Q: The target is a CENP-V/GFA domain-containing protein from Eurotiomycetes.

Target sequence: MDTVKGSCLCSAITFSVQGAPENVMQCFCTHCAKNAGAPYQYVAKFKTEQVQVSDPQDARKTYVLNDTMSGSDKHKVFCGVCGCTLWTIPMRHGGTHYVVRTALIDNG

Starting minibinder: VSFIREFERKYSRFATALNAALREVNPFIKLILPYLAEDSELIIEIYVKASEEEIKEFRKIVEKLAKIYGIFDYILEIKQLN

The predicted pose of the binder on its target:
Amino acid sequence: MDTVKGSCLCSAITFSVQGAPENVMQCFCTHCAKNAGAPYQYVAKFKTEQVQVSDPQDARKTYVLNDTMSGSDKHKVFCGVCGCTLWTIPMRHGGTHYVVRTALIDNG
Amino acid sequence: VSFIREFERKYSRFATALNAALREVNPFIKLILPYLAEDSELIIEIYVKASEEEIKEFRKIVEKLAKIYGIFDYILEIKQLN
Repeated sequence: MDTVKGSCLCSAITFSVQGAPENVMQCFCTHCAKNAGAPYQYVAKFKTEQVQVSDPQDARKTYVLNDTMSGSDKHKVFCGVCGCTLWTIPMRHGGTHYVVRTALIDNG
Repeated sequence: VSFIREFERKYSRFATALNAALREVNPFIKLILPYLAEDSELIIEIYVKASEEEIKEFRKIVEKLAKIYGIFDYILEIKQLN
């Protein structure tokens, strides 16, 4: 079983991911650019059961995006200590996936 | 080699060059490149409000850059915004 780990900038929130994502995406849209502070964002789509989160300080914060092309909310999850964006959760199917910023995943 | 790093190695330079080239034609395009794990399939999605002439040019740019970067297996989807 292939397991990789990651964290926010300050490591208050850590996570592990098991298995392969459904997809990886390089996205140049405006929302992704603003989230990344860059012309694009790399993300990987995982089912929630693939991701284990450790947040002993309860640092996670959520920003709700309700102006989306799909018409469904997206929950942007970030660290309240360092401000680092971790993932979005599309709510189309009740929150079945984490769309994780791949830059936060340690590979090695 | 992880699937995430495979995308970065194989497609990142192409995606960056493609975005720049498409925006020379129309600076309002939105480019998204999903790489699907099931079949290792690259999809090139271009969202744009553009003329038929611009759309023809986008197709030529994709074909040209894909050849330069050695990318031969992809699906191009141009999604016209009305």

A: All structures and binding outcomes here are computed predictions, and none has been measured.

Q: Is the binder variant Ser2Thr/Leu33Thr a predicted gain, a loss or neutral for binding?

A: A large loss, with no reliable bound structure. In the starting design, Ser2 has no lasting target contact, while Leu33, on the first strand, makes a backbone hydrogen bond with target Gln26 and rests against Phe28. Threonine is smaller and more polar than leucine, but either mutation could be responsible.

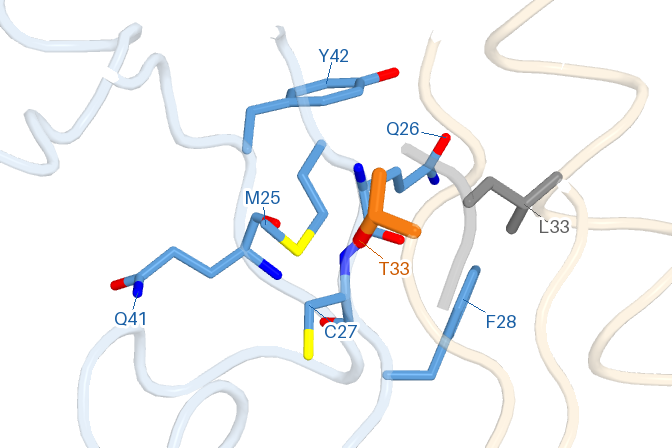
Leu33Thr overlaid on the earlier pose near target Gln26 and Phe28, with the old side chain gray, the new one orange and target residues blue. Here and below, any dashes link polar atoms that lie close in one sampled model; the text goes by what most predictions agree on, which may be fewer bonds.

Q: Does Ser2Thr/Thr16Asn make the binder stick better in the model?

A: No, predicted binding is much worse, and no convincing complex forms. Thr16, on the first helix, only grazes target Gln26, Phe28 and Tyr40 beforehand, so the contacts do not explain so large a drop.

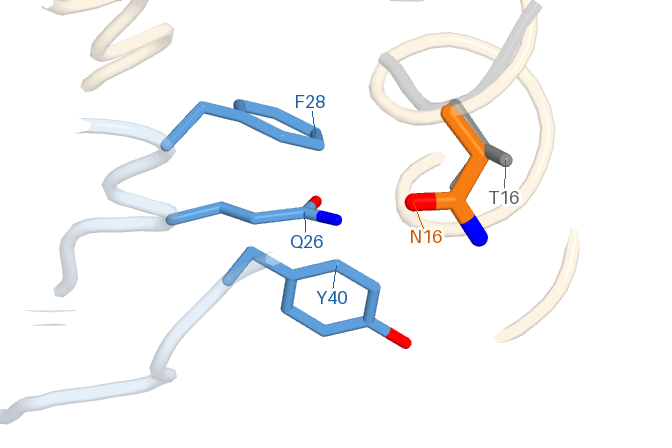
Thr16Asn overlaid on the earlier pose, with target Gln26, Phe28 and Tyr40.

Q: Is predicted binding lower or higher after Ser2Thr/Arg5Asn/Leu36Asn?

A: Much lower. Arg5 and the new Thr2 each only brush target Asn107, while Asn5 bonds to Thr102 and meets Gly108. On the strand, Asn36 gives up leucine's contact with target Asn23. The binder shifts, separating its Phe3 from target Val24 and its Phe7 from Gln26 and Tyr42. New hydrogen bonds apparently cannot repay that lost aromatic packing. Ser2Thr is common to these three steps, but is never tested alone.

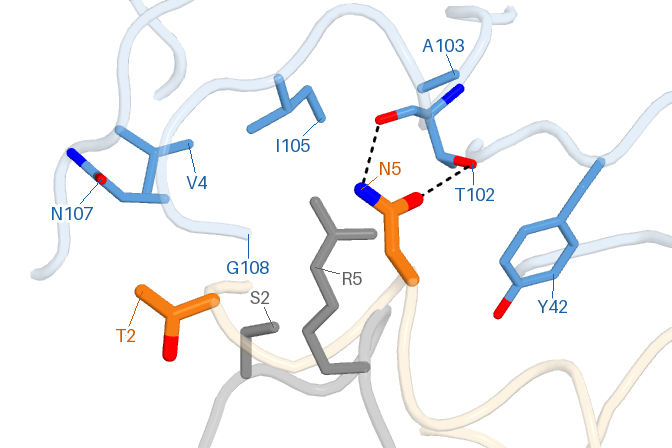
Arg5Asn and Ser2Thr, with target Thr102, Asn107 and Gly108.

Q: Would ordering Arg5Met/Phe7Ile/Ile32Val give me a better predicted binder?

A: No, a far worse one, without a dependable pose. In the baseline, helix residue Phe7 spans target Val24, Gln26 and Tyr42, and strand residue Ile32 covers Met25 and Cys27. Shrinking both plausibly leaves gaps, though the Arg5 mutation may contribute too.

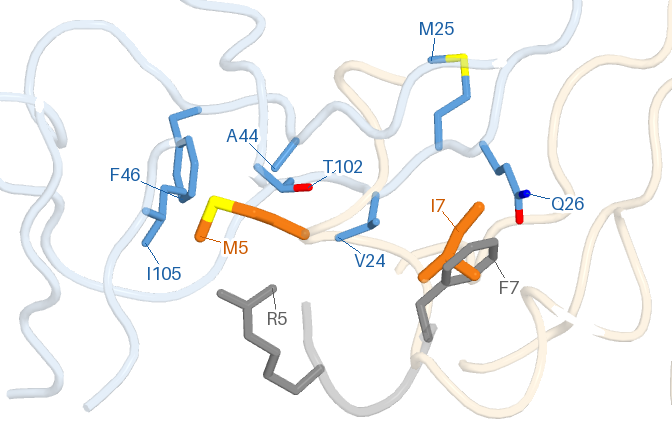
Phe7Ile and Arg5Met overlaid on the earlier pose, with target Val24, Met25, Gln26 and Thr102.

Q: Does the model suggest that Phe3His/Ser12Arg favors or disfavors binding?

A: It strongly disfavors binding, leaving the binder's placement uncertain. Both sites are on the first helix, where Phe3 lies against target Asn23 and Val24, and Ser12 hydrogen-bonds to Tyr42. Histidine may be too polar for the first spot, or arginine too bulky for the second.

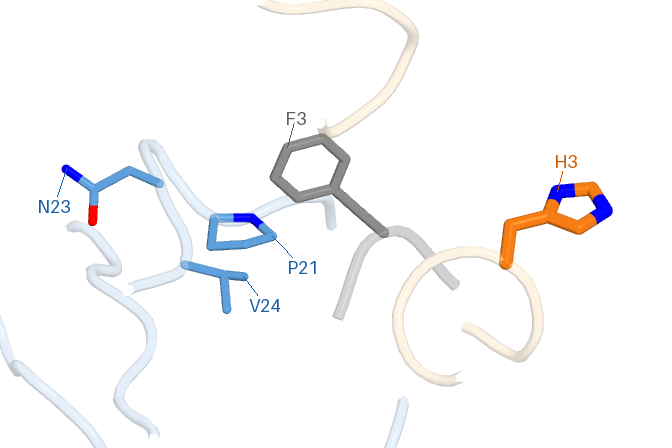
Phe3His overlaid on the earlier pose, with target Pro21, Asn23 and Val24.

Q: How would you label Ala15Arg/Lys30Arg: predicted gain, loss or neutral?

A: A large loss, with no trustworthy complex. The binder's Ala15 sits against target Phe28, and its Lys30 against Cys29. Lysine to arginine keeps the charge, so I suspect crowding where arginine replaces the little alanine, although the two effects are not separated.

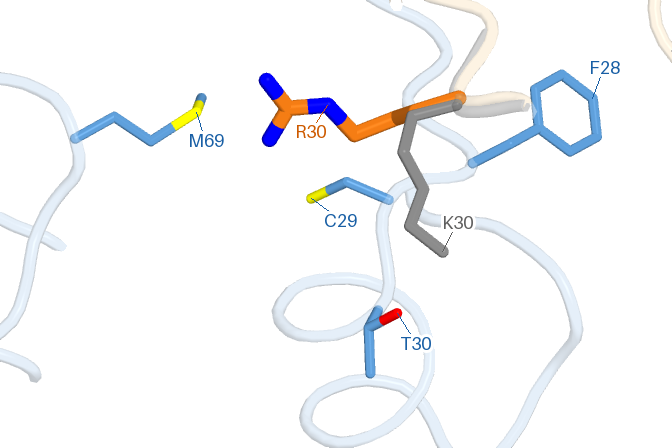
Lys30Arg overlaid on the earlier pose, with target Phe28, Cys29, Thr30 and Met69.

Q: Is Leu33Val/Tyr35Leu expected to make the binder stick better?

A: Yes, it improves predicted binding and becomes the baseline. Both strand positions keep their backbone bonds, to target Gln26 and Val24 respectively, although Val33 lacks leucine's contact with Phe28. On the helix, Ser12 and Thr16 now hydrogen-bond to target Gln26, and Ser12 nestles against Tyr42. Smaller strand side chains may let the helix settle more snugly.

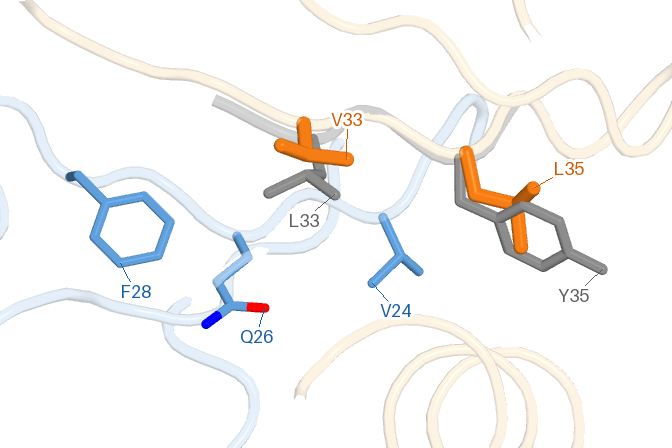
Leu33Val and Tyr35Leu, with target Val24, Gln26 and Phe28.

Q: Does Phe7His/Val33Lys leave computed binding lower or higher?

A: Far lower, with no well-defined binding mode. Histidine puts a polar ring where Phe7 meets target Val24, Gln26 and Tyr42. Lysine could in principle keep Val33's backbone bond to Gln26, but brings a long, charged side chain into the paired strand. Either could be costly.

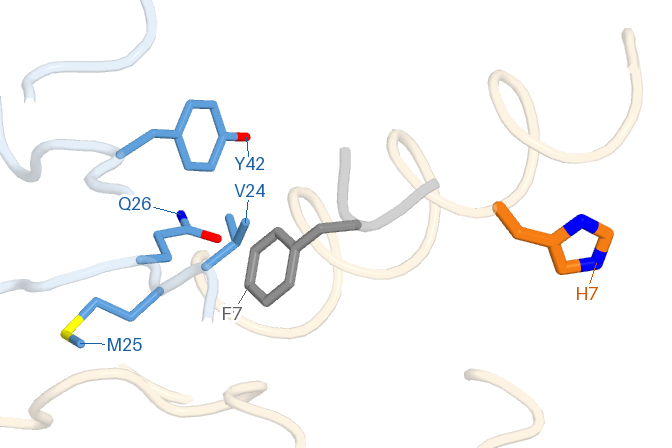
Phe7His overlaid on the earlier pose, with target Val24, Met25, Gln26 and Tyr42.

Q: Should I expect a better binder from ordering Glu8Asp/Asn19Ile?

A: No, a much worse one is predicted. On the helix, the shorter Asp8 hydrogen-bonds to target Tyr42 where glutamate lay against it, and Ile19 touches Phe28 as asparagine did. Elsewhere, binder Ile4 leaves target Val24, and the bonds from Arg5 to target Asn107 and Ser12 to target Gln26 disappear. The helix seems less well seated.

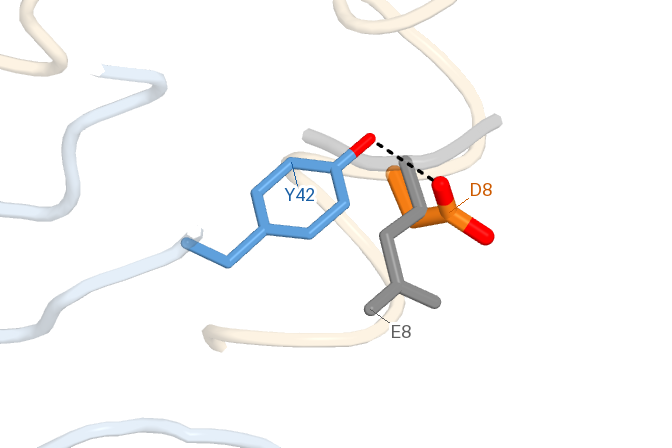
Glu8Asp, with target Tyr42.

Q: Is Val1Ser/Lys30Gln predicted to favor or disfavor binding?

A: It favors binding, and both mutations join the baseline. Lys30 touches target Cys29 and hydrogen-bonds to Thr30. Its glutamine replacement keeps Cys29, bonds to the backbone of target Thr30 and also reaches Met69, so a neutral amide may fit this end of the strand better. Ser1 gives up valine's contact with target Val4, and binder Arg5 loses its bond to Asn107, making position 30 the likelier, though unproven, source of the gain.

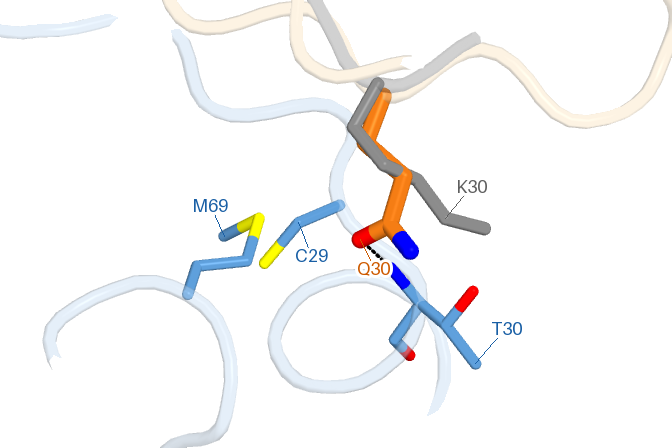
Lys30Gln, with target Cys29, Thr30 and Met69.

Q: Gain, loss or neutral: what is the prediction for Ala15Phe/Leu31Tyr/Tyr47Ser?

A: A large loss, and the model finds no credible pose. Binder Ala15 and Leu31 both contact target Phe28, with Leu31 also bonding to its backbone. Larger rings at both sites could overfill that space. Meanwhile, serine removes the ring with which Tyr47, on the second strand, meets target Met69.

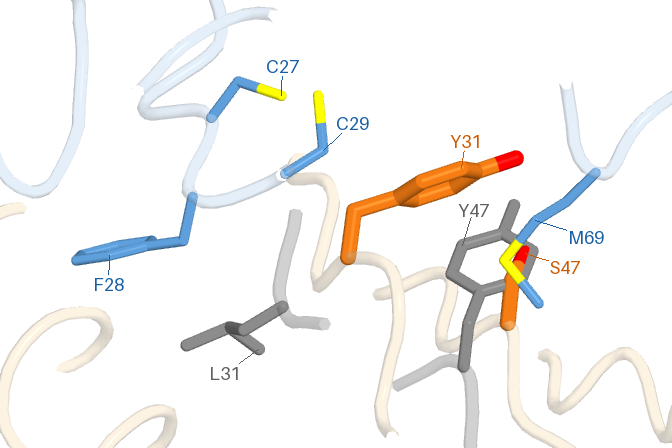
Leu31Tyr and Tyr47Ser overlaid on the earlier pose, with target Phe28, Cys29 and Met69.

Q: Does the binder stick better, computationally, with Ser12Gly/Pro34Ile/Leu36Asp?

A: Yes, predicted binding improves, and all three are carried forward. Pro34 only skims target Val24 and Met25, whereas Ile34 lies firmly against Asn23 and Met25. Isoleucine also suits a strand better than proline. Gly12 forfeits serine's bonds to target Gln26 and Tyr42, and position 36 stays peripheral. Binder Phe3 trades target Asn23 for Pro21, Ile4 gains Ala44, and Phe7 gains Met25. Better nonpolar packing plausibly outweighs the lost bonds, but no single mutation can be credited.

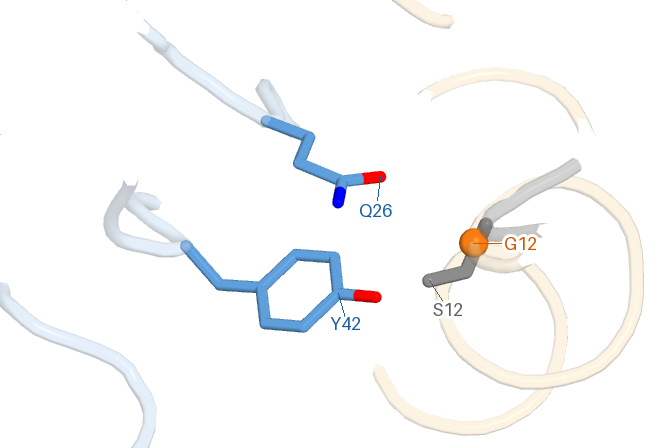
Ser12Gly, with target Gln26 and Tyr42.

Q: Is modelled binding lower or higher with Ile32Phe/Val33Thr/Ile34Phe?

A: Neither; it is essentially the same, so the baseline stands. Phe32 adds target Cys29 to Met25 and Cys27, while Phe34 keeps Met25 but loses Asn23. Thr33 preserves the backbone bond to Gln26, so threonine is tolerable there in this setting. Binder Ile4 gains target Pro21, but Phe7 loses Gln26, and Gln30 loses its bond to target Thr30. The changes appear to cancel.

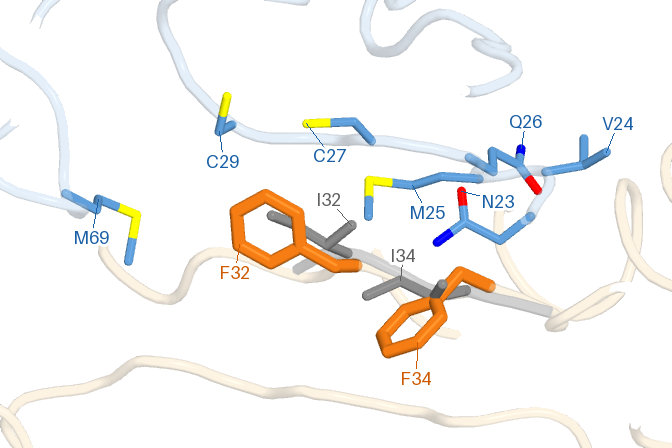
Ile32Phe and Ile34Phe, with target Asn23, Met25, Cys27 and Cys29.

Q: Would Asn19Gln/Ile34Met/Ala37Val be a better binder to order, going by the predictions?

A: No, an equivalent one, and it is not kept. Gln19 still meets target Phe28, and Met34 still meets Asn23 and Met25. In the loop after the strand, Val37 retains alanine's backbone bond and contact with target Glu22, adding Pro21 and Asn23. Perhaps offsetting this, binder Phe3 exchanges target Val24 for Ala20, and Glu8 loses a hydrogen bond to target Thr102.

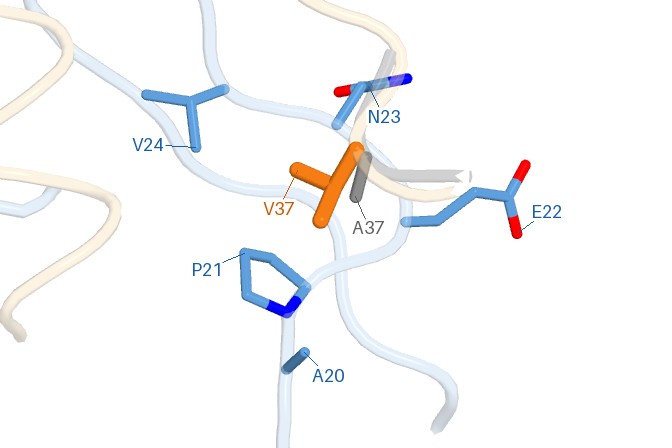
Ala37Val, with target Pro21, Glu22 and Asn23.

Q: Do the calculations say Val33Gln/Ala37Leu favors or disfavors binding?

A: It disfavors binding. The backbone bonds to target Gln26 and Glu22 survive, but Leu37 leans on Pro21 instead of Glu22. Binder Ile4 loses target Ala44, and Glu8 again loses its bond to Thr102. The longer side chains may be nudging the helix out of place.

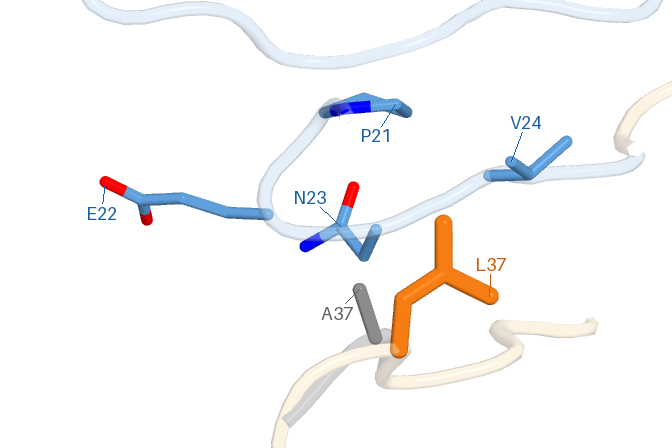
Ala37Leu, with target Pro21, Glu22, Asn23 and Val24.

Q: Does Ser2Ala/Glu8Lys count as a predicted gain, a loss or neutral?

A: Neutral, so the baseline is unchanged. Position 2 still makes no lasting contact. Like glutamate, Lys8 lies along target Tyr42 and bonds to Thr102, and it adds a bond to the Gly108 backbone. Set beside the variant with the shorter aspartate, this suggests that reach matters more than charge here.

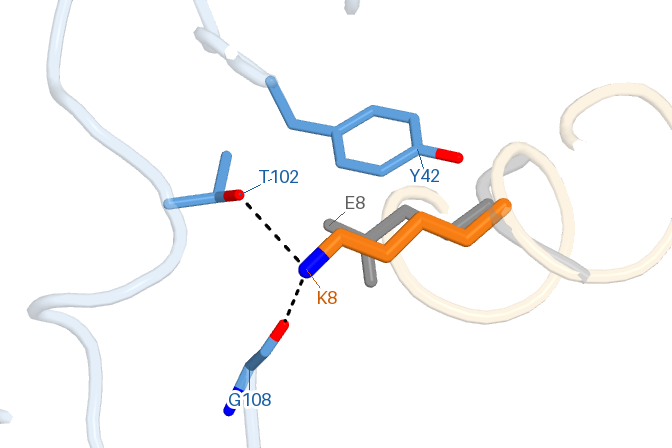
Glu8Lys, with target Tyr42, Thr102 and Gly108.

Q: Which design comes out best overall?

A: The one carrying Val1Ser/Ser12Gly/Lys30Gln/Leu33Val/Pro34Ile/Tyr35Leu/Leu36Asp. It is predicted to bind far better than the starting design, with a confidently modelled interface.

Final sequence: SSFIREFERKYGRFATALNAALREVNPFIQLIVILDAEDSELIIEIYVKASEEEIKEFRKIVEKLAKIYGIFDYILEIKQLN

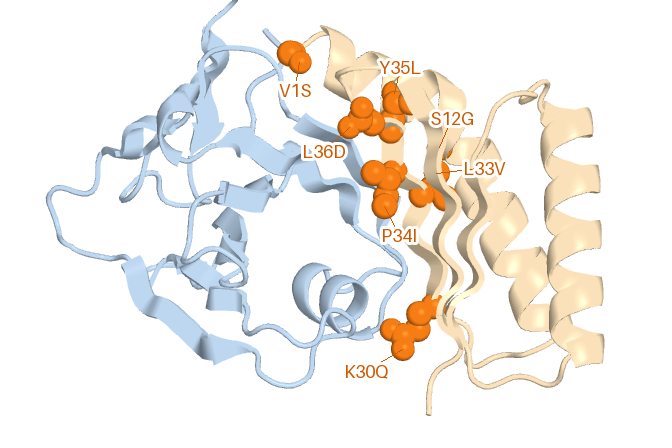
The whole final complex, with the target pale blue, the binder pale orange and side chains that differ from the start as orange spheres.

Q: What does this target want from a binder?

A: The predictions favor a strand paired along the target's edge, with backbone bonds from binder positions 31, 33, 35 and 37 to target Phe28, Gln26, Val24 and Glu22. Positions 32 and 34 suit hydrophobic side chains over target Met25, with room for aromatics. Position 33 does best with a compact residue such as valine, alongside leucine at 35, and position 37 accepts alanine or valine. Binder Gln30 and Tyr47 meet target Met69.

On the helix, they favor Phe3, Ile4 and Phe7 around target Val24, a long side chain at 8 reaching target Tyr42 and Thr102, and small residues at 12 and 15. Binder Thr16 bonds to target Gln26, while Ala15, Asn19 and Leu31 surround target Phe28.

They argue against shrinking Phe3 or Phe7 or making them polar, adding bulk at 12, 15 or 31, shortening position 8, and placing long polar side chains at 33. Threonine at 2 is also suspect, for reasons the contacts do not reveal. Since every step combines mutations, these preferences for individual positions remain inferences.